The binder, an antibody Fv, covered a mostly helical surface of a HEAT repeat domain-containing protein from a Clostridiaceae bacterium, where hydrophobic side chains lay among charged ones. All structures and binding effects described here were computed, and none was checked by experiment.

Target sequence: MFAVTVQKVEKWAQKKKINKLISKGLSSDNKEVRIAAISALGKCGDESAMHQLIGLLRDPDADIRCAVVEALGTMANPRSLEFVKQAMNNESDEKVREKAKWAVNQIREKIAKIEKE

Starting design: VH: EVQLQESGPSLVKPSQTLSLTCSVTGDSITNKFWSWIRKFPGNKLEYMGYILNDRWTGYHPSLKSRISITRDTSKNQYYLQLNSVTTEDTATYYCASGFPDVWGAGTTVTVSS VL: DIVLTQSPATLSVTPGDSVSLSCRASQSVSINLHWYQQKSHESPRLLIKYAKTLESGIPSRFSGSGSGTDFTLSINSVETEDFGMYFCQQESGASWTFGGGTKLEIK

Here is the predicted structure of the unmutated complex.
């Protein structure tokens, strides 16, 4: 069995292979691979990707939580706002809390743009 | 194709605990919103709550003191427990996935002496 | 709790009519407002998500509009299969709630 690499994750992201990003990337034992998959999912905007990312907001690893809030902020799906706010309010790691604050602002900006259209 | 099926008692006595099971086929219940919703006589719908994973549940504020939603991923099932029921809990109970965009057929529960 | 008020409670129409159903929120829900249809003896079906986005497989005669507190579901040229209950749902606040519903019935 061949290990999943960051390069494979980047290739799957380019080809929009969402199912592989979830099934092979997010489940990897390698933290760098997991973070790459999280970032890729944030950029795709897919509803299934949003659900997977929200499910990781309470991951025990602060580096994963940080990548997740950044990905949700990049995706800026309005449905994620309340979940990111809850994560921010309960976050003990200062770096993750600051990134979550940034993500909340990104999602709010997206909502405001949609409302003006 | 995702299918959801509710199961449990159709009659429960006041003050008892209502326990329902949702059996899911055609998809894994991991890392997705799985909900319980009920429809009262008179066609009013109430979103009771959801489970996303073992670390994340959300409940309607009026039910928080007596509701619990749990899951068993090995059985691909999730559960509703509603404590201390009264006749006002008589309703058709639905399990639902995602949005919700897929709903079970519903199971009618009557709370009566 | 955010209260969703649907009006009218009942709407009687002839097939071919165009209709609009109202959903009004007690405070802003932004675009987090969804519409469901429930026909007799069936489970609810998602029609519109995020105020305006038509769900896959839903006929184009259905459309949604609005943001904030005032939302409308429109049916252009009602067909016989469209009769039933219509519910709006919000998921903006701490709890997710439904409106009281509008019954669309044949005149």
């Amino acid at each position: 069995m061949f290990a999943v690499t960051v390069q494979k994750v980047e290739k799957w992201a380019q080809k929009k292979k969402i199912n592989k990003l979830i099934s092979k990337g997010l489940s990897s034992d390698n933290k760098e691979v997991r973070i790459a998959a999280i970032s890729a999912l944030g950029k795709c905007g897919d509803e299934s990707a949003m659900h997977q990312l929200i499910g990781l907001l309470r991951d025990p690893d602060a580096d994963i939580r940080c990548a997740v809030v950044e990905a949700l902020g990049t995706m800026a799906n309005p449905r994620s706002l309340e979940f990111v706010k809850q994560a921010m309010n309960n976050e003990s790691d200062e770096k993750v809390r600051e990134k979550a604050k940034w993500a909340v602002n990104q999602i709010r900006e997206k909502i405001a743009k949609i409302e003006k259209e | 194709e995702v299918q959801l099926q509710e199961s449990g008692p159709s009659l429960v006595k006041p003050s008892q605990t209502l326990s329902l099971t949702c059996s899911v086929t055609g998809d894994s219940i991991t890392n997705k919103f799985w909900s319980w919703i009920r429809k009262f006589p008179g066609n009013k719908l109430e979103y009771m709550g959801y489970i996303l994973n073992d670390r994340w549940t959300g409940y309607h504020p009026s039910l928080k003191s007596r509701i619990s939603i749990t899951r068993d991923t090995s059985k691909n099932q999730y559960y509703l427990q509603l404590n201390s029921v009264t006749t006002e809990d008589t309703a058709t109970y639905y399990c639902a996935s995602g949005f919700p965009d897929v709903w079970g057929a519903g199971t009618t529960v009557t709370v009566s002496s | 709790d955010i209260v969703l008020t649907q009006s009218p409670a009942t709407l009687s129409v002839t097939p071919g009519d165009s209709v609009s159903l109202s959903c009004r929120a007690s405070q802003s829900v932004s675009i987090n407002l969804h519409w469901y249809q429930q026909k007799s003896h069936e489970s609810p079906r998602l029609l519109i998500k995020y105020a305006k986005t038509l769900e896959s497989g839903i006929p184009s005669r259905f459309s949604g509009s609005g943001s904030g507190t005032d939302f409308t579901l429109s049916i252009n040229s009602v067909e016989t299969e469209d009769f039933g209950m219509y519910f709006c749902q919000q998921e903006s606040g701490a709890s997710w709630t439904f409106g009281g519903g509008t019954k669309l019935e044949i005149k």

H: and L: mark the binder's heavy and light chains, each numbered sequentially rather than by an antibody scheme; target residues have no prefix. Initially, the heavy chain lay over His51, Ile54, Arg58 and Phe83, the light chain reached Ile114 and Glu115, and both met Arg79. Each design was built from, and compared with, the best so far, called the working design.

## Design 1

H:Tyr50Arg replaced a ring resting on Phe83, and H:Phe99Gly altered a residue whose backbone hydrogen-bonded to Arg79. Predicted binding was weaker, and the complex could not be modelled reliably. Losing two aromatic side chains may have cost packing, while glycine may have loosened CDR-H3.

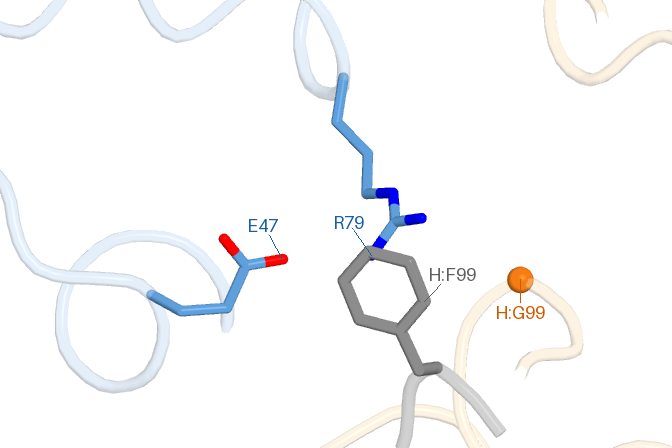
H:Phe99Gly near Glu47 and Arg79, with the old side chain in gray, the new in orange and target residues in blue. In every panel, a dashed line is a polar contact in that particular model; only those that persist from model to model count as bonds in the text.

## Design 2

H:Phe33Leu, H:Leu52Ile, H:Gly98Ser and H:Phe99Tyr came together. H:Phe33 had packed against His51, Ile54, Arg79 and Phe83, H:Leu52 had touched Ile54, and H:Gly98 had grazed His51 and Arg79.

Predicted binding was about the same, so nothing was kept. H:Leu33 retained only His51, but H:Ile52 reached Phe83, H:Ser98 hydrogen-bonded to His51, and H:Tyr99 met Glu47 and Ser48. Gains and losses plausibly cancelled.

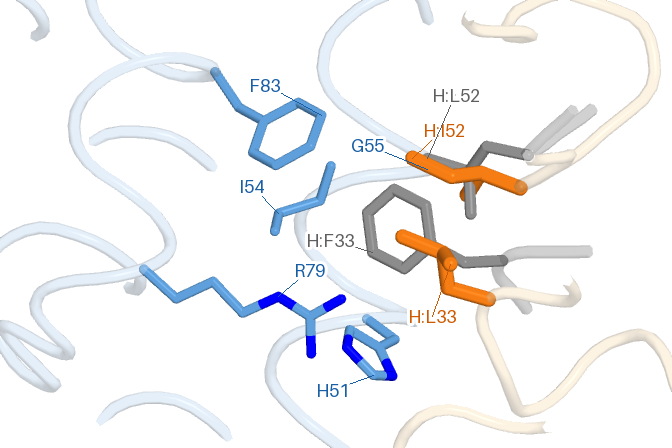
H:Phe33Leu and H:Leu52Ile with His51, Ile54, Gly55, Arg79 and Phe83.

## Design 3

H:Phe99Tyr was paired with L:Tyr50Arg, both at residues contacting Arg79. The predicted effect was neutral, leaving the working design unchanged. H:Tyr99 kept the backbone bond and added a hydrogen bond to Glu47, perhaps offsetting L:Arg50's lack of lasting contact.

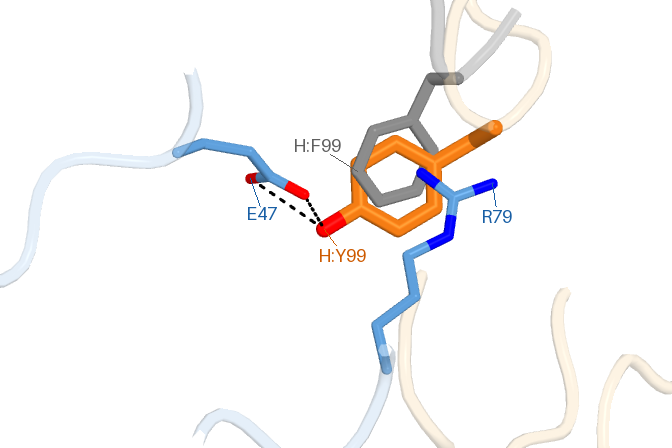
H:Phe99Tyr beside Glu47 and Arg79.

## Design 4

H:Phe33Ile, L:Tyr50Val and L:Glu91Gln changed three residues packed against Arg79, the last also salt-bridged to it. L:Lys52Asp reversed a charge close to Glu117.

The predicted effect was negative, with no dependable binding geometry. Shrinking two rings around Arg79 and placing an acid near Glu117 were both plausible causes.

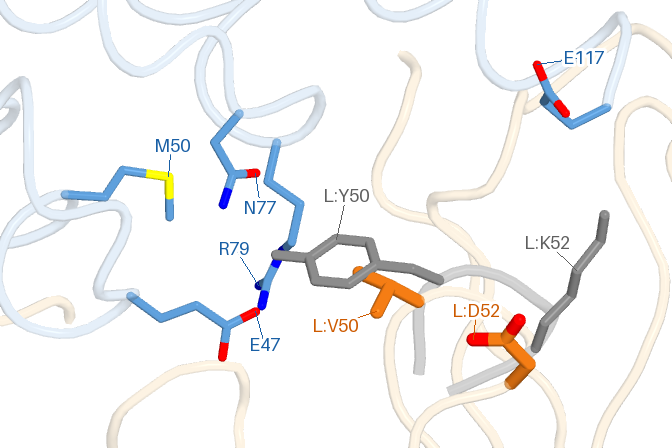
L:Tyr50Val and L:Lys52Asp with Glu47, Met50, Asn77, Arg79 and Glu117.

## Design 5

H:Lys32Tyr and L:Trp96Asp replaced residues that brushed His51 and Arg79, respectively. H:Arg55Ile altered one whose backbone bonded to Arg58, and L:Ile31Leu one resting on Ile114.

Binding was predicted to be weaker. The modelled placement was too uncertain for contacts to identify a cause.

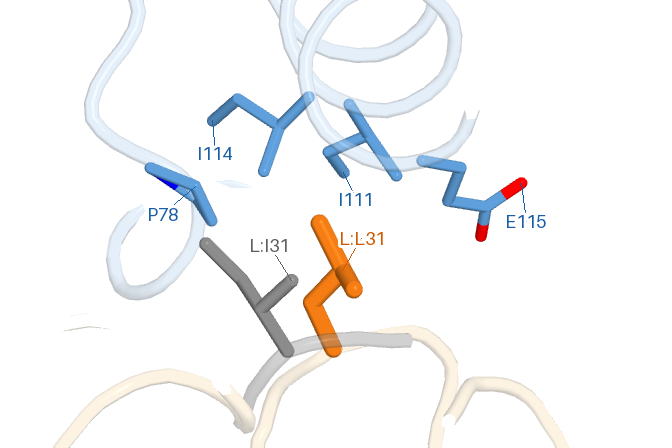
L:Ile31Leu near Pro78, Ile111, Ile114 and Glu115.

## Design 6

L:Ser30Leu removed a hydroxyl bonded to Glu115, and L:Ile31Leu again changed the side chain against Ile114. The predicted effect was negative, and the binder's position was unresolved. The mutation shared with Design 5 suggested that leucine's branching fitted poorly at L:31, though it was never tested alone.

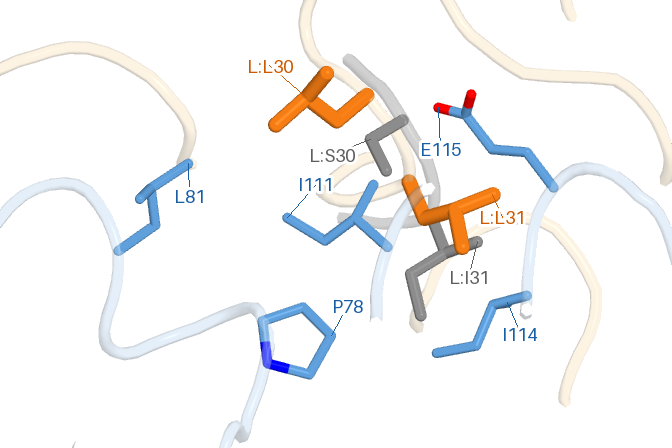
L:Ile31Leu and L:Ser30Leu with Pro78, Leu81, Ile111, Ile114 and Glu115.

## Design 7

L:Ser30Leu returned with H:Asn53Pro, L:Asn32Leu and L:Ala94Phe. H:Asn53 had hydrogen-bonded to the Gly55 backbone, L:Asn32 had skimmed Pro78, and L:Ala94 had made no consistent contact.

Predicted binding was much stronger, and this became the working design. L:Leu30 packed against Ile111, L:Leu32 against Pro78, and L:Phe94 against Glu82, Phe83 and Gln86, while H:Pro53 lay lightly on His51 and Gln52. Elsewhere, L:Lys52 gained a bond to the Ile114 backbone, and H:Trp56 left Leu57 and Phe83. Covering more nonpolar surface probably outweighed the lost hydrogen bonds, although no single mutation could be credited.

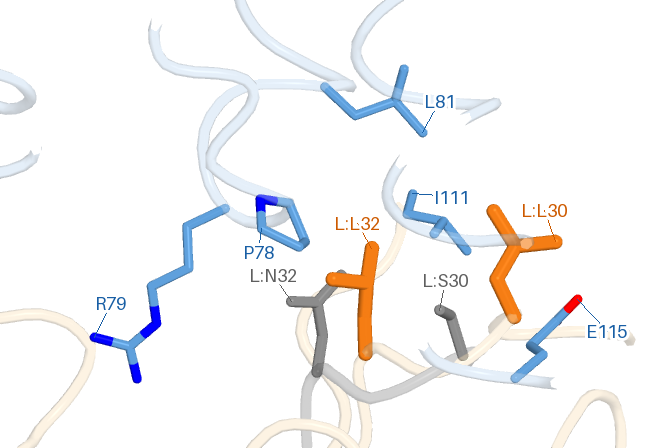
L:Ser30Leu and L:Asn32Leu with Pro78, Arg79, Leu81, Ile111 and Glu115.

## Design 8

H:Asp54Glu and H:Asp101Asn altered salt-bridge partners of Arg58 and Arg79, respectively. L:Ile31Val shortened a side chain against Ile111, Ile114 and Glu115, and L:Lys52Pro replaced a residue bonded to the backbone of Ile114, Glu115 and Glu117.

The predicted effect was negative. L:Val31 kept its neighbours, but both salt bridges disappeared and L:Pro52 merely rested on Ile114. Proline cannot donate hydrogen bonds, and these combined polar losses offered a likely explanation.

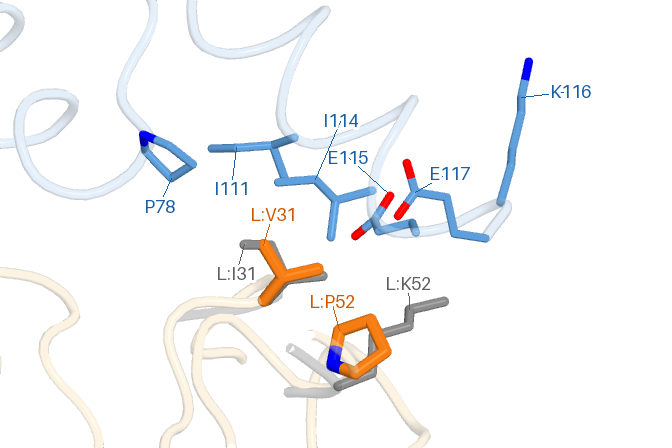
L:Ile31Val and L:Lys52Pro with Pro78, Ile111, Ile114, Glu115, Lys116 and Glu117.

## Design 9

H:Asn31Arg lengthened a residue hydrogen-bonded to Gln52, while L:Gly93Ser changed one at the edge of Glu82. Predicted binding was stronger, and both mutations were carried forward.

H:Arg31 held Gln52 through its backbone, hydrogen-bonded to Asn19 and packed against Ile22, so its reach probably helped. L:Ser93 made little contact but may have reshaped CDR-L3: L:Trp96 now bonded to Glu82, and L:Phe94 traded packing on Glu82 and Gln86 for a backbone bond to Glu82.

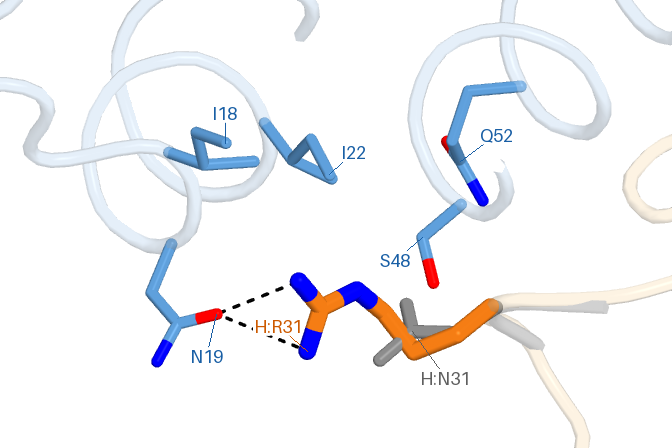
H:Asn31Arg with Ile18, Asn19, Ile22, Ser48 and Gln52.

## Design 10

H:Leu52Val and H:Trp56Tyr reduced side chains lying on Ile54 and Arg58, respectively. H:Phe99Gly removed a ring against Met50, Arg79 and Phe83, and L:Phe94Leu changed a residue bonded to Glu82.

The predicted effect was strongly negative. H:Tyr56 bonded to the Ile54 backbone and L:Leu94 packed on Glu82, Phe83 and Gln86, but H:Val52 lost Ile54 and H:Gly99 lost steady contact altogether. As in Design 1, removing the central CDR-H3 ring was a likely contributor.

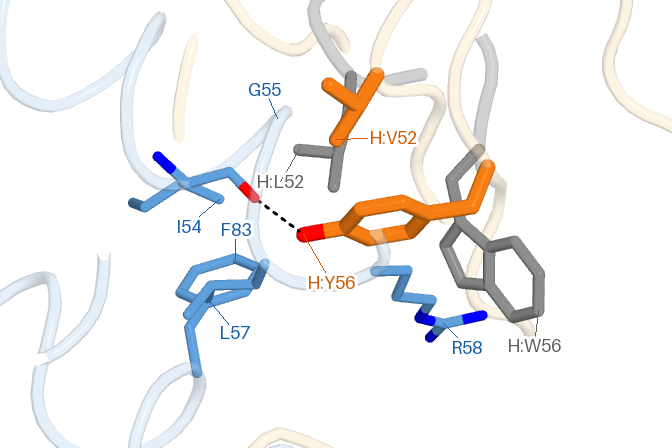
H:Trp56Tyr and H:Leu52Val with Ile54, Gly55, Leu57, Arg58 and Phe83.

## Design 11

H:Asp54Glu revisited the partner of Arg58, and L:Ile31Pro replaced the residue against Pro78, Ile111, Ile114 and Glu115. L:Ser92Gln and L:Ser93Ala changed serines on the fringe of Glu82.

Predicted binding was much weaker. L:Pro31 kept only the two isoleucines, L:Leu30 slipped off Ile111, and H:Glu54 formed no salt bridge, while the CDR-L3 substitutions stayed peripheral. Proline may have distorted CDR-L1.

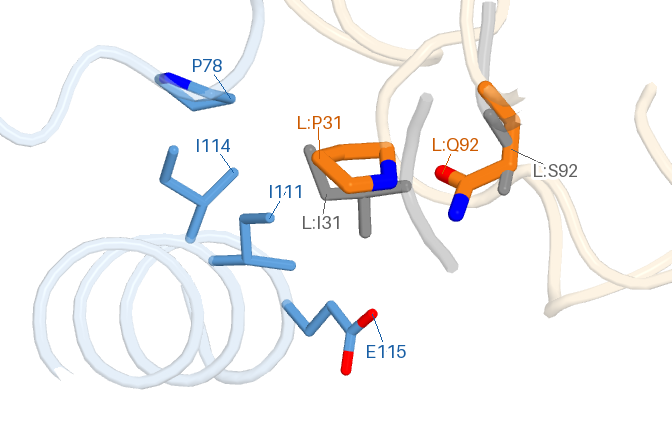
L:Ile31Pro and L:Ser92Gln with Pro78, Ile111, Ile114 and Glu115.

## Design 12

L:Leu32Asn restored asparagine where leucine covered Pro78, and L:Phe94Pro altered the backbone bonded to Glu82. Predicted binding came out weaker. L:Asn32 hydrogen-bonded to the Pro78 backbone, and L:Pro94 simply packed against Glu82. The new bond apparently did not repay the loss of hydrophobic bulk at these positions.

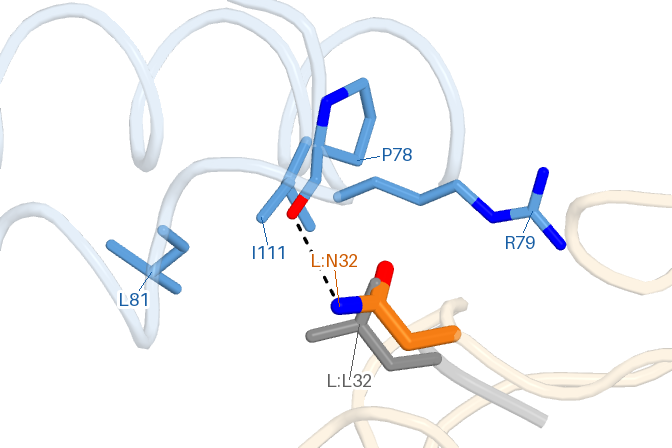
L:Leu32Asn with Pro78, Arg79, Leu81 and Ile111.

## Design 13

H:Asp54His and H:Asp101Tyr replaced the acids paired with Arg58 and Arg79. L:Tyr50Gly removed a side chain bonded to Asn77 and packed on Pro78 and Arg79, while L:Phe94Ala trimmed the residue bonded to Glu82.

The predicted effect was negative. H:His54 lay on Gly55 and Leu56, and H:Tyr101 hydrogen-bonded to Glu47 and Arg79. However, both salt bridges were gone, L:Gly50 had no stable contact, and L:Ala94 scarcely reached the target. Together, these losses probably dominated.

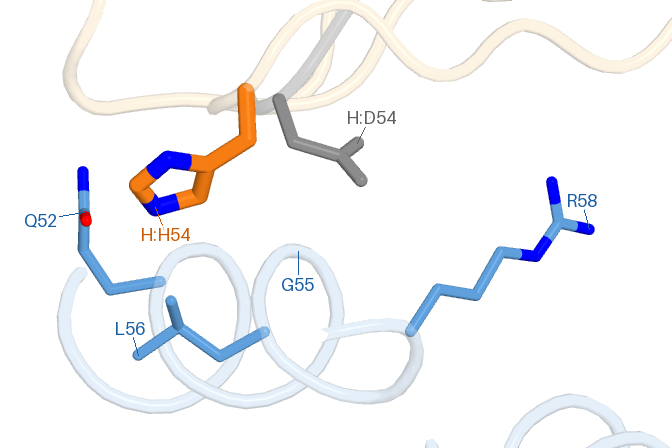
H:Asp54His with Gln52, Gly55, Leu56 and Arg58.

## Design 14

H:Tyr50Arg, H:Asp54Ser, L:Leu32Ile and L:Phe94Leu changed residues contacting Phe83, Arg58, Pro78 and Glu82, respectively. Predicted binding hardly changed, and the working design stood.

H:Arg50 only grazed Phe83, H:Ser54 bonded to the Gly55 backbone, L:Ile32 still covered Pro78, and L:Leu94 packed on Glu82, Phe83 and Gln86. Similar hydrophobic side chains seemed adequate at the two light-chain positions, and the Arg58 salt bridge appeared dispensable. The result also pointed further toward H:Phe99Gly in Designs 1 and 10.

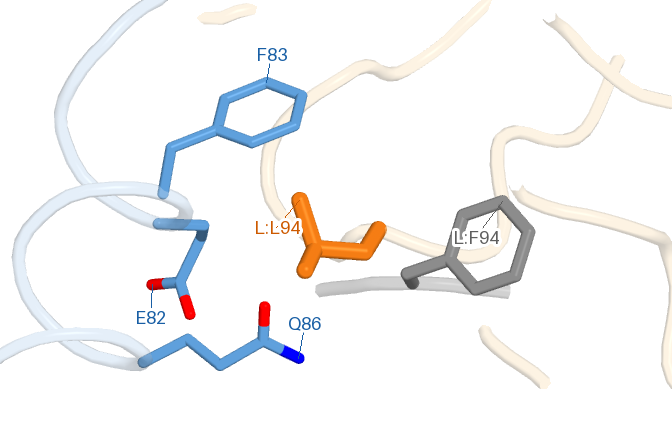
L:Phe94Leu with Glu82, Phe83 and Gln86.

## Design 15

H:Lys32Arg and H:Trp56Asn replaced residues lying on His51 and Arg58, respectively. L:Thr53Lys changed one without regular contact, and L:Glu91Leu removed an acid salt-bridged to Arg79.

The predicted effect was positive, and all four were kept. H:Arg32 and H:Asn56 retained their partners, L:Leu91 packed against Arg79, and L:Lys53 formed a salt bridge with Glu117. Elsewhere, L:Ser67 bonded to Glu115, and H:Asp54 lost its bridge to Arg58. Added charge complementarity at the acidic C-terminus may have helped, with H:Asp101 still balancing Arg79, but the contributions were not separated.

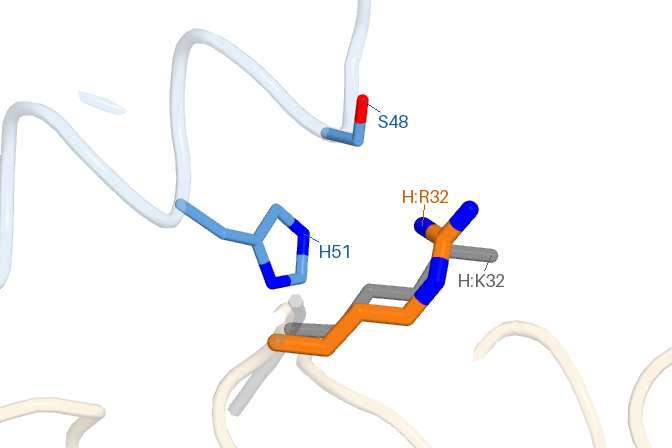
H:Lys32Arg beside Ser48 and His51.

## What the predictions favored

Design 15 was the best overall, combining the mutations from Designs 7, 9 and 15. Its interface was modelled with confidence, and its predicted binding was much stronger than the starting design's.

Final design: VH: EVQLQESGPSLVKPSQTLSLTCSVTGDSITRRFWSWIRKFPGNKLEYMGYILPDRNTGYHPSLKSRISITRDTSKNQYYLQLNSVTTEDTATYYCASGFPDVWGAGTTVTVSS VL: DIVLTQSPATLSVTPGDSVSLSCRASQSVLILLHWYQQKSHESPRLLIKYAKKLESGIPSRFSGSGSGTDFTLSINSVETEDFGMYFCQQLSSFSWTFGGGTKLEIK

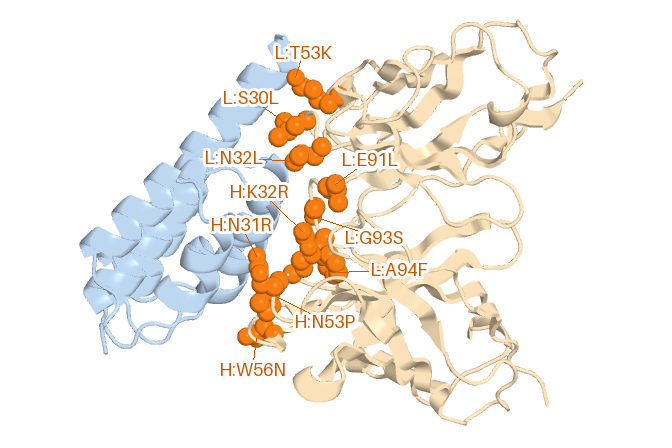
The whole final complex, with the target in pale blue, the binder in pale orange and side chains that differ from the start as orange spheres.

Most evidence came from grouped mutations, so individual preferences remained inferences. The predictions favored substantial hydrophobic side chains around Arg79 and Phe83, notably a ring at H:99 and leucine or phenylalanine at L:94, supported by H:Phe33, H:Leu52 and L:Tyr50. Pro78, Ile111 and Ile114 suited aliphatic residues at L:30 to L:32, particularly isoleucine at L:31.

Around this core, the models favored aspartate at H:101 for Arg79, lysines at L:52 and L:53 for the C-terminal backbone and Glu117, and a long arginine at H:31 reaching Asn19 and Ile22. The salt bridges from H:54 and L:91 could be given up.

The changes to avoid, judging by the predictions, were glycine at H:99, small residues at L:50, alanine or proline at L:94, a return to asparagine at L:32, and the tested replacements of L:Ile31, L:Lys52 and H:Asp101.